Student: The target is a DUF5678 domain-containing protein: MKAEEFLLKHSQELSKKYAGKYIAVVGDKVVAASRSAVQAYKEAKKKYPKEEIGIFYMPTEEETVTLLWNFRISRGMEGFYQ

The starting nanobody, numbered sequentially along its chain, is: QWQLVESGGGLVQAGGSLRLSCTASGFTNPINAMAWYRQTAGNEREWVAFIESDGDTDYAKSVKGRFTISRDNAKNTVYLQMNSLKPEDTAVYYCATLVLSRGGLILREYWGQGTPVTVSS

Co-folded model of the target and the binder:
């Protein structure tokens, strides 16, 4: 809940800064970022071993378009085959 | 349904050793990493060690050199070998899995029930 609220408030900033990466969020700040989700988690837990961490992927612009395209094809193919 | 089953906890004297086990089953997505945490009375859970799907490991400073995390892929089981145990290692030890969910958009933690470890002086 708190991490999702942080993401919504800062979505454009985070998407620009962290495109194509996973971010680790503690409270209201990004404490690690990596192309690997597990690496972001590890870095955050090494710094904050007792804190709850949210790990979220920040899609690139290209990936956002690809996800929408694949959603359209999945809906069409599903209906076509059944 | 997914399960995480820890075992191997118990009572041991300071300087002794224990080996914890955790078996994962019923996960529909690939498990990206497994971890051990511990919790002492009145405190938050604390990360202890990671092992990634490729075998890479990492440790909290307080246990590095004394604890070793390993895995047996054939048994879908992760181990924590705890050597040179100290009274401050007394805690409930929890196994956790790290699993990418929602099409890879979120990394989630799943937790076992815990296995108690007591180190007497």
């Amino acid at each position: 809940m708190k991490a999702e609220e942080f993401l919504l408030k800062h979505s454009q900033e985070l998407s620009k800064k962290y495109a194509g990466k996973y971010i680790a969020v503690v409270g209201d700040k990004v404490v690690a970022a990596s192309r690997s989700a597990v690496q972001a988690y590890k870095e955050a837990k090494k710094k904050y071993p007792k804190e709850e961490i949210g790990i979220f992927y920040m899609p690139t612009e290209e990936e956002t378009v690809t996800l929408l395209w694949n959603f359209r094809i999945s809906r069409g193919m599903e209906g076509f085959y059944q | 349904q997914w399960q995480l089953v820890e075992s191997g906890g118990g009572l041991v004297q300071a300087g002794g050793s224990l080996r914890l086990s955790c078996t994962a089953s019923g996960f529909t997505n690939p498990i990206n990493a497994m971890a051990w945490y511990r919790q002492t009375a009145g405190n938050e859970r604390e990360w202890v060690a990671f092992i990634e799907s490729d075998g890479d490991t990492d440790y909290a400073k307080s246990v590095k050199g004394r604890f070793t995390i390993s895995r047996d892929n054939a048994k879908n089981t992760v181990y924590l070998q705890m050597n040179s145990l100290k009274p401050e290692d007394t805690a409930v030890y929890y196994c956790a899995t790290l699993v990418l969910s929602r099409g890879g958009l979120i990394l989630r933690e799943y937790w076992g029930q815990g296995t108690p470890v007591t180190v007497s002086s």

Tutor: All structures and binding changes here come from a computer model's assessment of predicted interfaces, not from measurements.

Student: The first round is N29S/L105Y/L107A. Binder Asn29 has no steady contact. In CDR3, Leu105 lies against target Tyr57 and Leu107 against target Ala37, Tyr41 and Ile55, with backbone hydrogen bonds to Tyr57 and Ile55. What happens?

Tutor: Predicted affinity decreases sharply, so the start remains the baseline. No reliable bound structure emerges, and the loss cannot be assigned to one mutation.

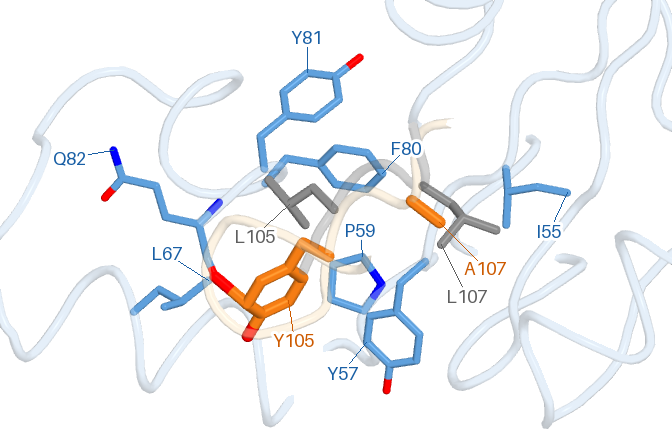
L105Y and L107A, old side chains gray and new ones orange, with target residues including Ile55, Tyr57 and Leu67 in blue. In every panel, a dashed line is a polar contact in that particular model; the discussion ignores those that don't recur across predictions.

Student: And N32F/E52Q/L107Y? Besides Leu107, this changes binder Asn32, which grazes target Val38, and Glu52 in CDR2, which touches target Val38, hydrogen-bonds to Gln39 and forms a salt bridge with Lys42.

Tutor: There is a large decrease in predicted affinity, with no dependable pose. Lost charge or crowding by the new rings could be responsible.

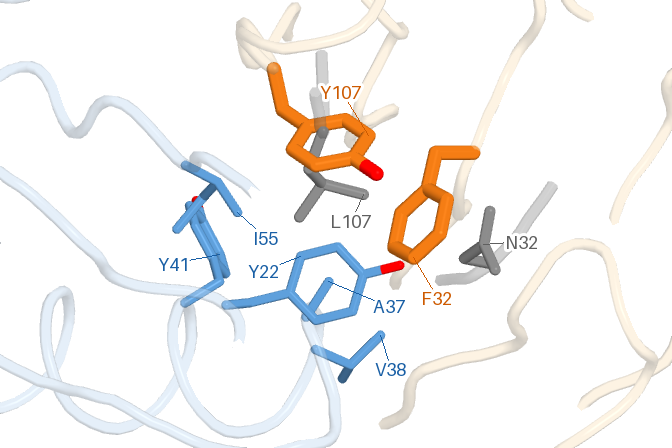
L107Y and N32F with target Tyr22, Ala37, Val38, Tyr41 and Ile55.

Student: N32L/G103S/L107I revisits binder Asn32 and Leu107 and adds Gly103, which has no stable partner. How does it fare?

Tutor: Predicted affinity decreases steeply, and the binder's placement is uncertain, leaving no contacts to explain why.

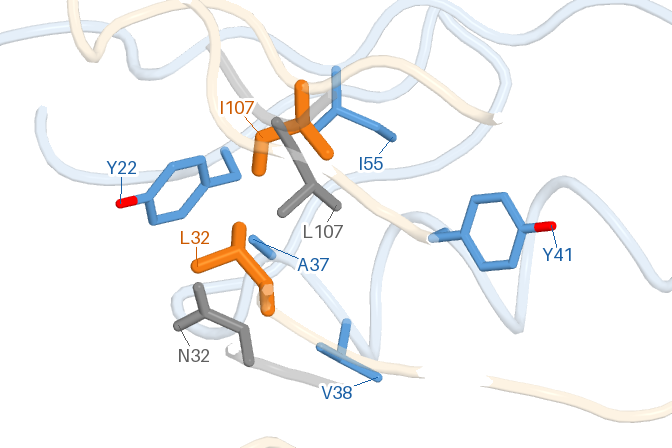
L107I and N32L near target Ala37, Val38, Tyr41 and Ile55.

Student: What about L107A alone, shortening the side chain that meets target Ala37, Tyr41 and Ile55?

Tutor: Predicted affinity decreases, and the baseline stays. The pose is unreliable, but in this background the leucine's hydrophobic packing may help seat CDR3.

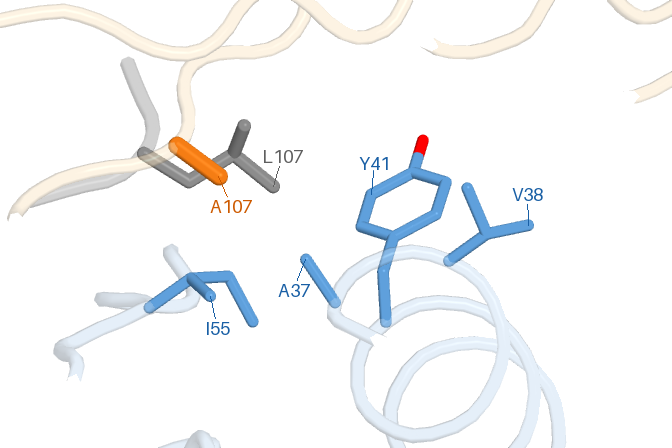
L107A beside target Ala37, Val38, Tyr41 and Ile55.

Student: Next is A33L/I106Y. Binder Ala33, in CDR1, rests on target Val38, while Ile106 only brushes target Ile55 and Phe56.

Tutor: Predicted affinity increases, making this the baseline. Leu33 reaches target Tyr41 and Lys42 as well as Val38. Tyr106 remains marginal, and binder Leu105 loses its packing against target Tyr57. Fuller coverage of the target helix is a plausible reason, though neither mutation is isolated.

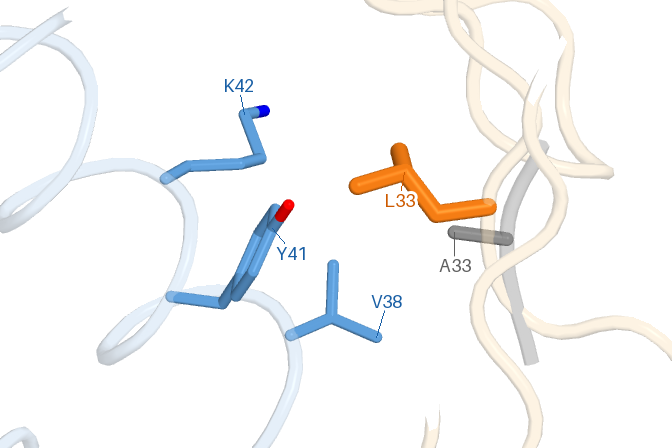
A33L with target Val38, Tyr41 and Lys42.

Student: Then L33T/L98V/Y106M changes both new residues, plus Leu98 in CDR3, which leans on target Tyr41.

Tutor: That brings a large decrease in predicted affinity. No trustworthy pose results, although shorter side chains at 33 and 98 might leave target Tyr41 poorly covered.

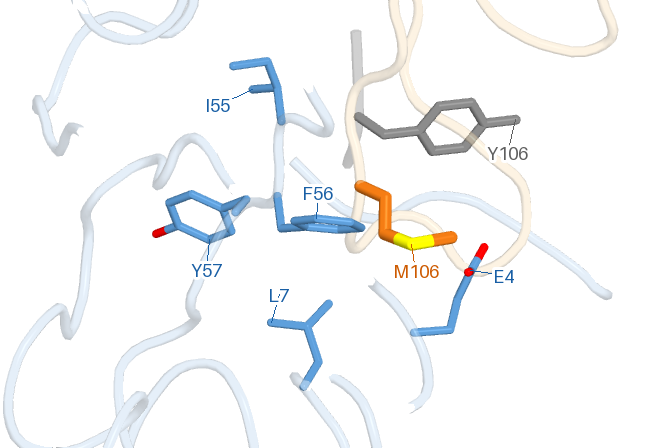
Y106M near target Ile55, Phe56 and Tyr57.

Student: What does L33K do, where the leucine contacts target Val38, Tyr41 and Lys42?

Tutor: It decreases predicted affinity greatly, and the complex is unresolved. A positive charge probably suits neither the hydrophobic patch nor the neighboring target lysine.

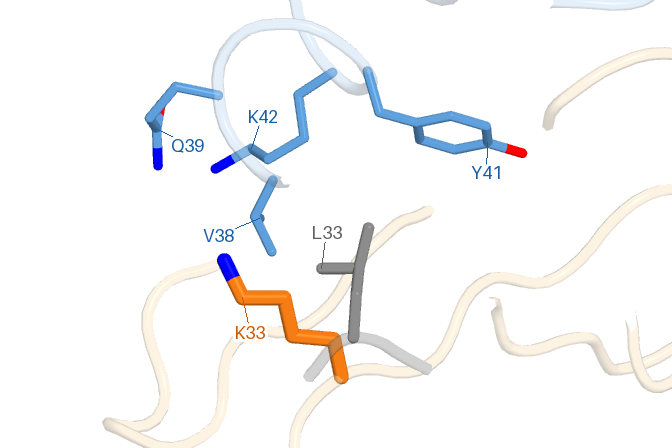
L33K laid onto the earlier design's pose, with target Val38, Gln39, Tyr41 and Lys42.

Student: How about E52H/R108M? Binder Glu52 engages target Val38, Gln39 and Lys42, whereas Arg108 makes no lasting contact.

Tutor: Predicted affinity decreases sharply, without a credible pose. Losing the salt bridge to target Lys42 is the likelier cause, but this round cannot separate the mutations.

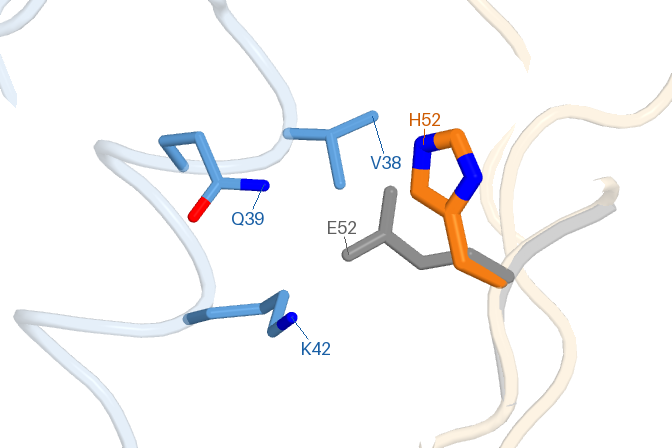
E52H overlaid on the earlier design's pose, with target Val38, Gln39 and Lys42.

Student: And E52N by itself, replacing that same glutamate with an amide?

Tutor: Again the decrease in predicted affinity is large and the placement uncertain. Asparagine can hydrogen-bond but is shorter and neutral, suggesting that charge, reach or both matter.

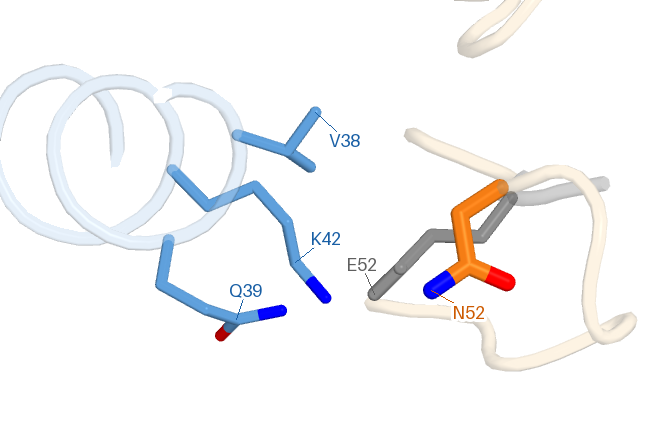
E52N placed on the earlier design's pose, beside target Val38, Gln39 and Lys42.

Student: In F50Y/G104S, binder Phe50 starts against target Tyr41, Lys42 and Lys45, and Gly104's backbone hydrogen-bonds to target Tyr22. What follows?

Tutor: A steep decrease in predicted affinity, with no convincing complex. The tyrosine hydroxyl may be costly to bury, or serine may disfavor a loop shape that glycine allows.

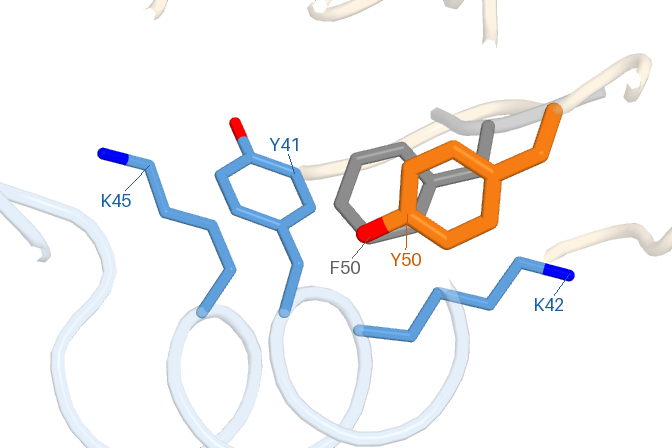
F50Y with target Tyr41, Lys42 and Lys45.

Student: What of N32L/D58E/L105Y? Binder Asn32 now rests on target Val38, Asp58 in CDR2 pairs with target Lys42 and Lys46, and Leu105 keeps only its backbone bond to target Tyr57.

Tutor: Predicted affinity increases, and all three mutations join the baseline. Leu32 stays on Val38, Glu58 retains the salt bridges, and Tyr105 adds packing against target Tyr57 and Leu67. Elsewhere, binder Tyr106 settles on target Phe56, Leu107 reaches target Tyr22, and Glu109 pairs with target Lys45. Binder Leu33 leaves target Val38, and framework Glu46 and Trp47 release target Lys50 and Pro49, respectively.

The larger ring at 105 may help, but credit belongs to the set. N32L and L105Y also appeared in earlier losing combinations, so a group's result says little about each member.

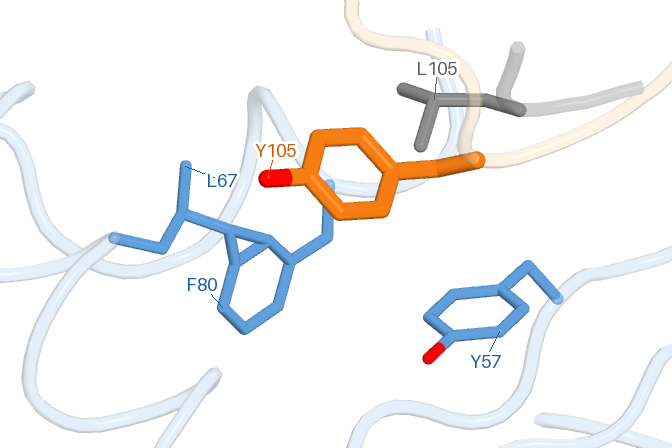
L105Y with target Tyr57, Leu67 and Phe80.

Student: Does L98I matter? It swaps the leucine against target Tyr41 for its isomer.

Tutor: Predicted affinity decreases. Ile98 still touches Tyr41, but binder Leu107 loses target Tyr22. Branching nearer the backbone perhaps shifts CDR3.

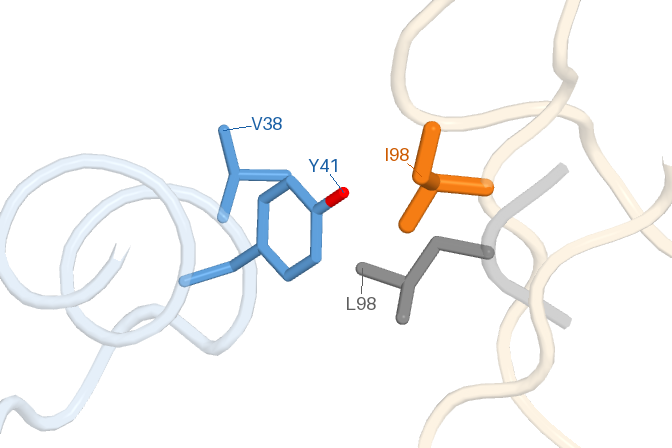
L98I beside target Val38 and Tyr41.

Student: Consider L32I/E58Y/L100Y. Binder Leu32 touches target Val38, Glu58 bridges target Lys42 and Lys46, and Leu100 skims target Tyr22.

Tutor: Predicted affinity decreases greatly, and no pose can be trusted. Removing the acid beside those lysines is a reasonable suspect, though the other mutations could contribute.

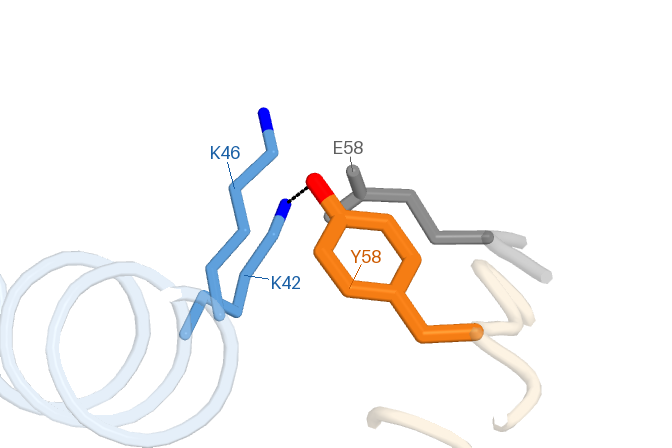
E58Y with target Lys42 and Lys46.

Student: E52D shortens the acid that lies on target Val38 and pairs with Lys42. What is the result?

Tutor: A decrease in predicted affinity. Asp52 keeps the salt bridge but sits against Lys42 instead of Val38. Charge alone seems insufficient, and glutamate's extra carbon probably lets it serve both partners.

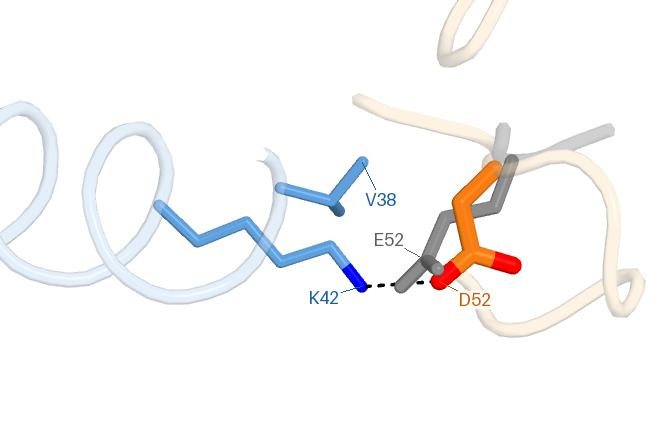
E52D near target Val38 and Lys42.

Student: What about L107A on the present baseline? Here the leucine touches target Tyr22, Ala37 and Ile55, with a backbone bond to Ile55.

Tutor: Predicted affinity increases, so Ala107 enters the baseline. It keeps both the backbone bond and the packing with target Ile55. The same mutation lowered predicted affinity in the starting design. Perhaps the intervening mutations now support the loop and make leucine's bulk dispensable, but the contacts do not explain the gain.

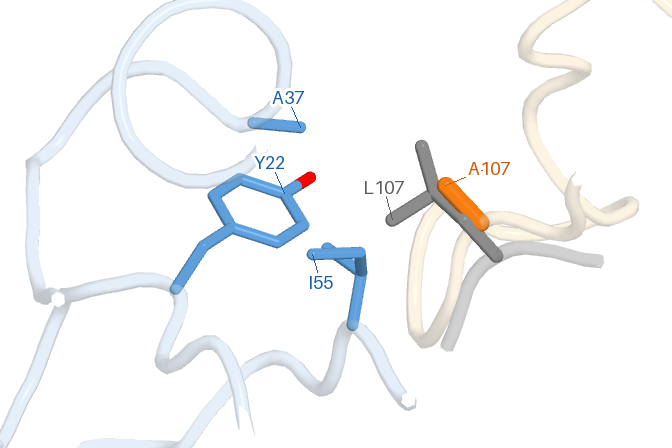
L107A with target Tyr22, Ala37 and Ile55.

Student: And R102K/E109Q? Binder Arg102 has no regular partner. Glu109, in CDR3, lies against target Tyr41 and Lys45, hydrogen-bonding to the first and forming a salt bridge with the second.

Tutor: This pair decreases predicted affinity. Lys102 makes no steady contact either, and Gln109 keeps target Tyr41 but loses Lys45. Binder Arg45 also parts from target Lys50, and Phe50 from target Lys46. The missing charge pair is the likeliest cause, though it is not tested alone.

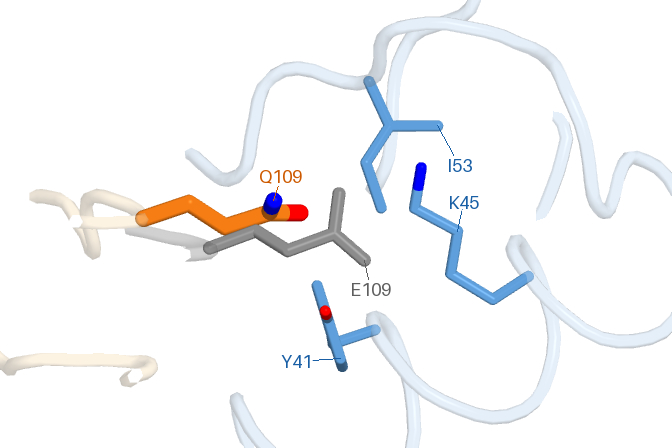
E109Q with target Tyr41, Lys45 and Ile53.

Student: E52L puts a hydrophobic side chain where glutamate meets target Val38 and Lys42. How does that go?

Tutor: Predicted affinity decreases sharply. Leu52 still touches Val38, but the salt bridge disappears, and binder Leu98 loses its own contact with Val38. Together with aspartate's milder loss, this suggests that charge matters most here and length comes second.

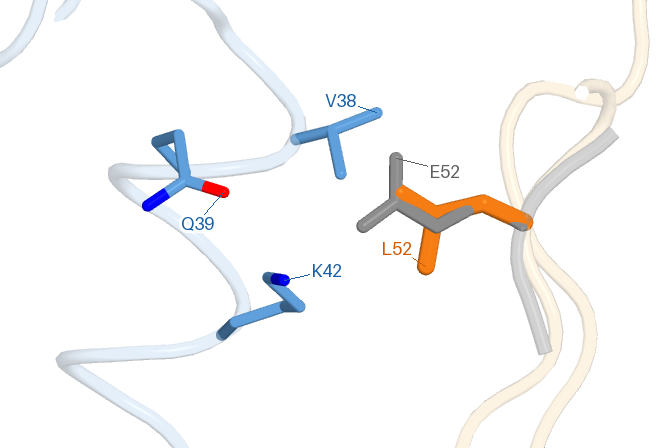
E52L beside target Val38, Gln39 and Lys42.

Student: What happens with L33V/Y106I? Binder Leu33 lies against target Tyr41 and Lys42, and Tyr106 against target Phe56.

Tutor: Predicted affinity is essentially unchanged, so the baseline stands. Val33 touches target Val38 and Tyr41, while Ile106 only grazes target Ile55 and Phe56. Binder Tyr105 gains target Pro59, and Leu98 loses target Val38. These small trades may cancel.

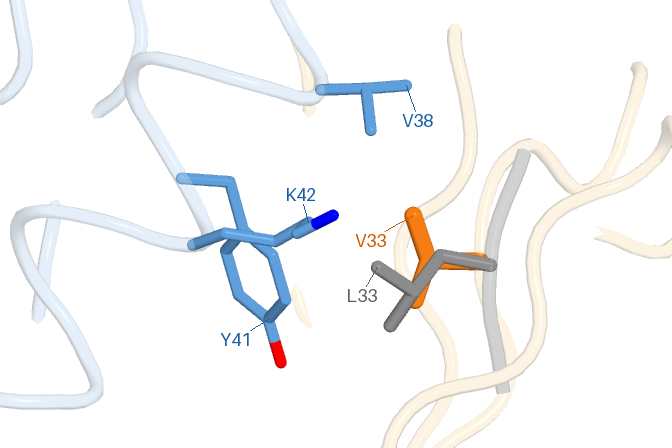
L33V with target Val38, Tyr41 and Lys42.

Student: Which design ranks highest overall?

Tutor: The one carrying N32L/A33L/D58E/L105Y/I106Y/L107A: QWQLVESGGGLVQAGGSLRLSCTASGFTNPILLMAWYRQTAGNEREWVAFIESDGDTEYAKSVKGRFTISRDNAKNTVYLQMNSLKPEDTAVYYCATLVLSRGGYYAREYWGQGTPVTVSS

Its predicted affinity is far above the start's, and its interface is modelled with moderate confidence.

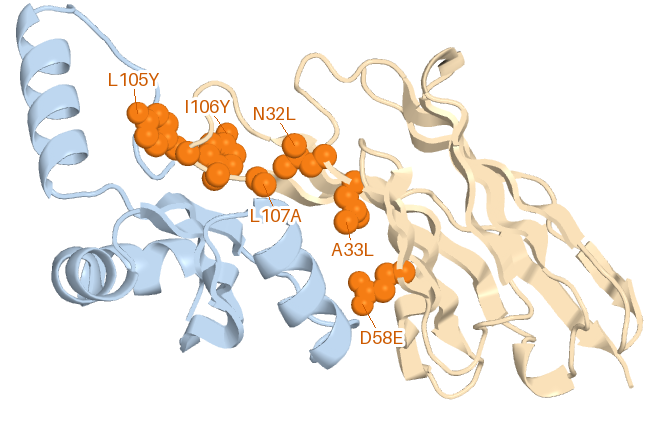
The whole final complex, target pale blue and binder pale orange, with side chains that differ from the start as orange spheres.

Student: So what does this target want from a binder?

Tutor: The predictions favor acids facing the lysines of the target helix: binder Glu52 for Lys42, Glu58 for Lys42 and Lys46, and Glu109 for Lys45. The evidence is firmest at 52, where even aspartate falls short.

They also favor hydrophobic cover over target Val38 and Tyr41, supplied by binder Leu32, Leu33, Phe50 and Leu98, with framework Tyr37 hydrogen-bonding to Tyr41. Along the target's strands, the backbone of binder residues 104, 105 and 107 bonds to Tyr22, Tyr57 and Ile55, respectively. Binder Tyr105 covers target Tyr57 and Leu67, and Tyr106 covers target Phe56, although the ring at 106 appears replaceable.

The predictions disfavor removing those acids, placing lysine at binder position 33 or using isoleucine at 98. At 107 the preferred size depends on the rest of the binder: leucine in the starting design, alanine once the other mutations are present.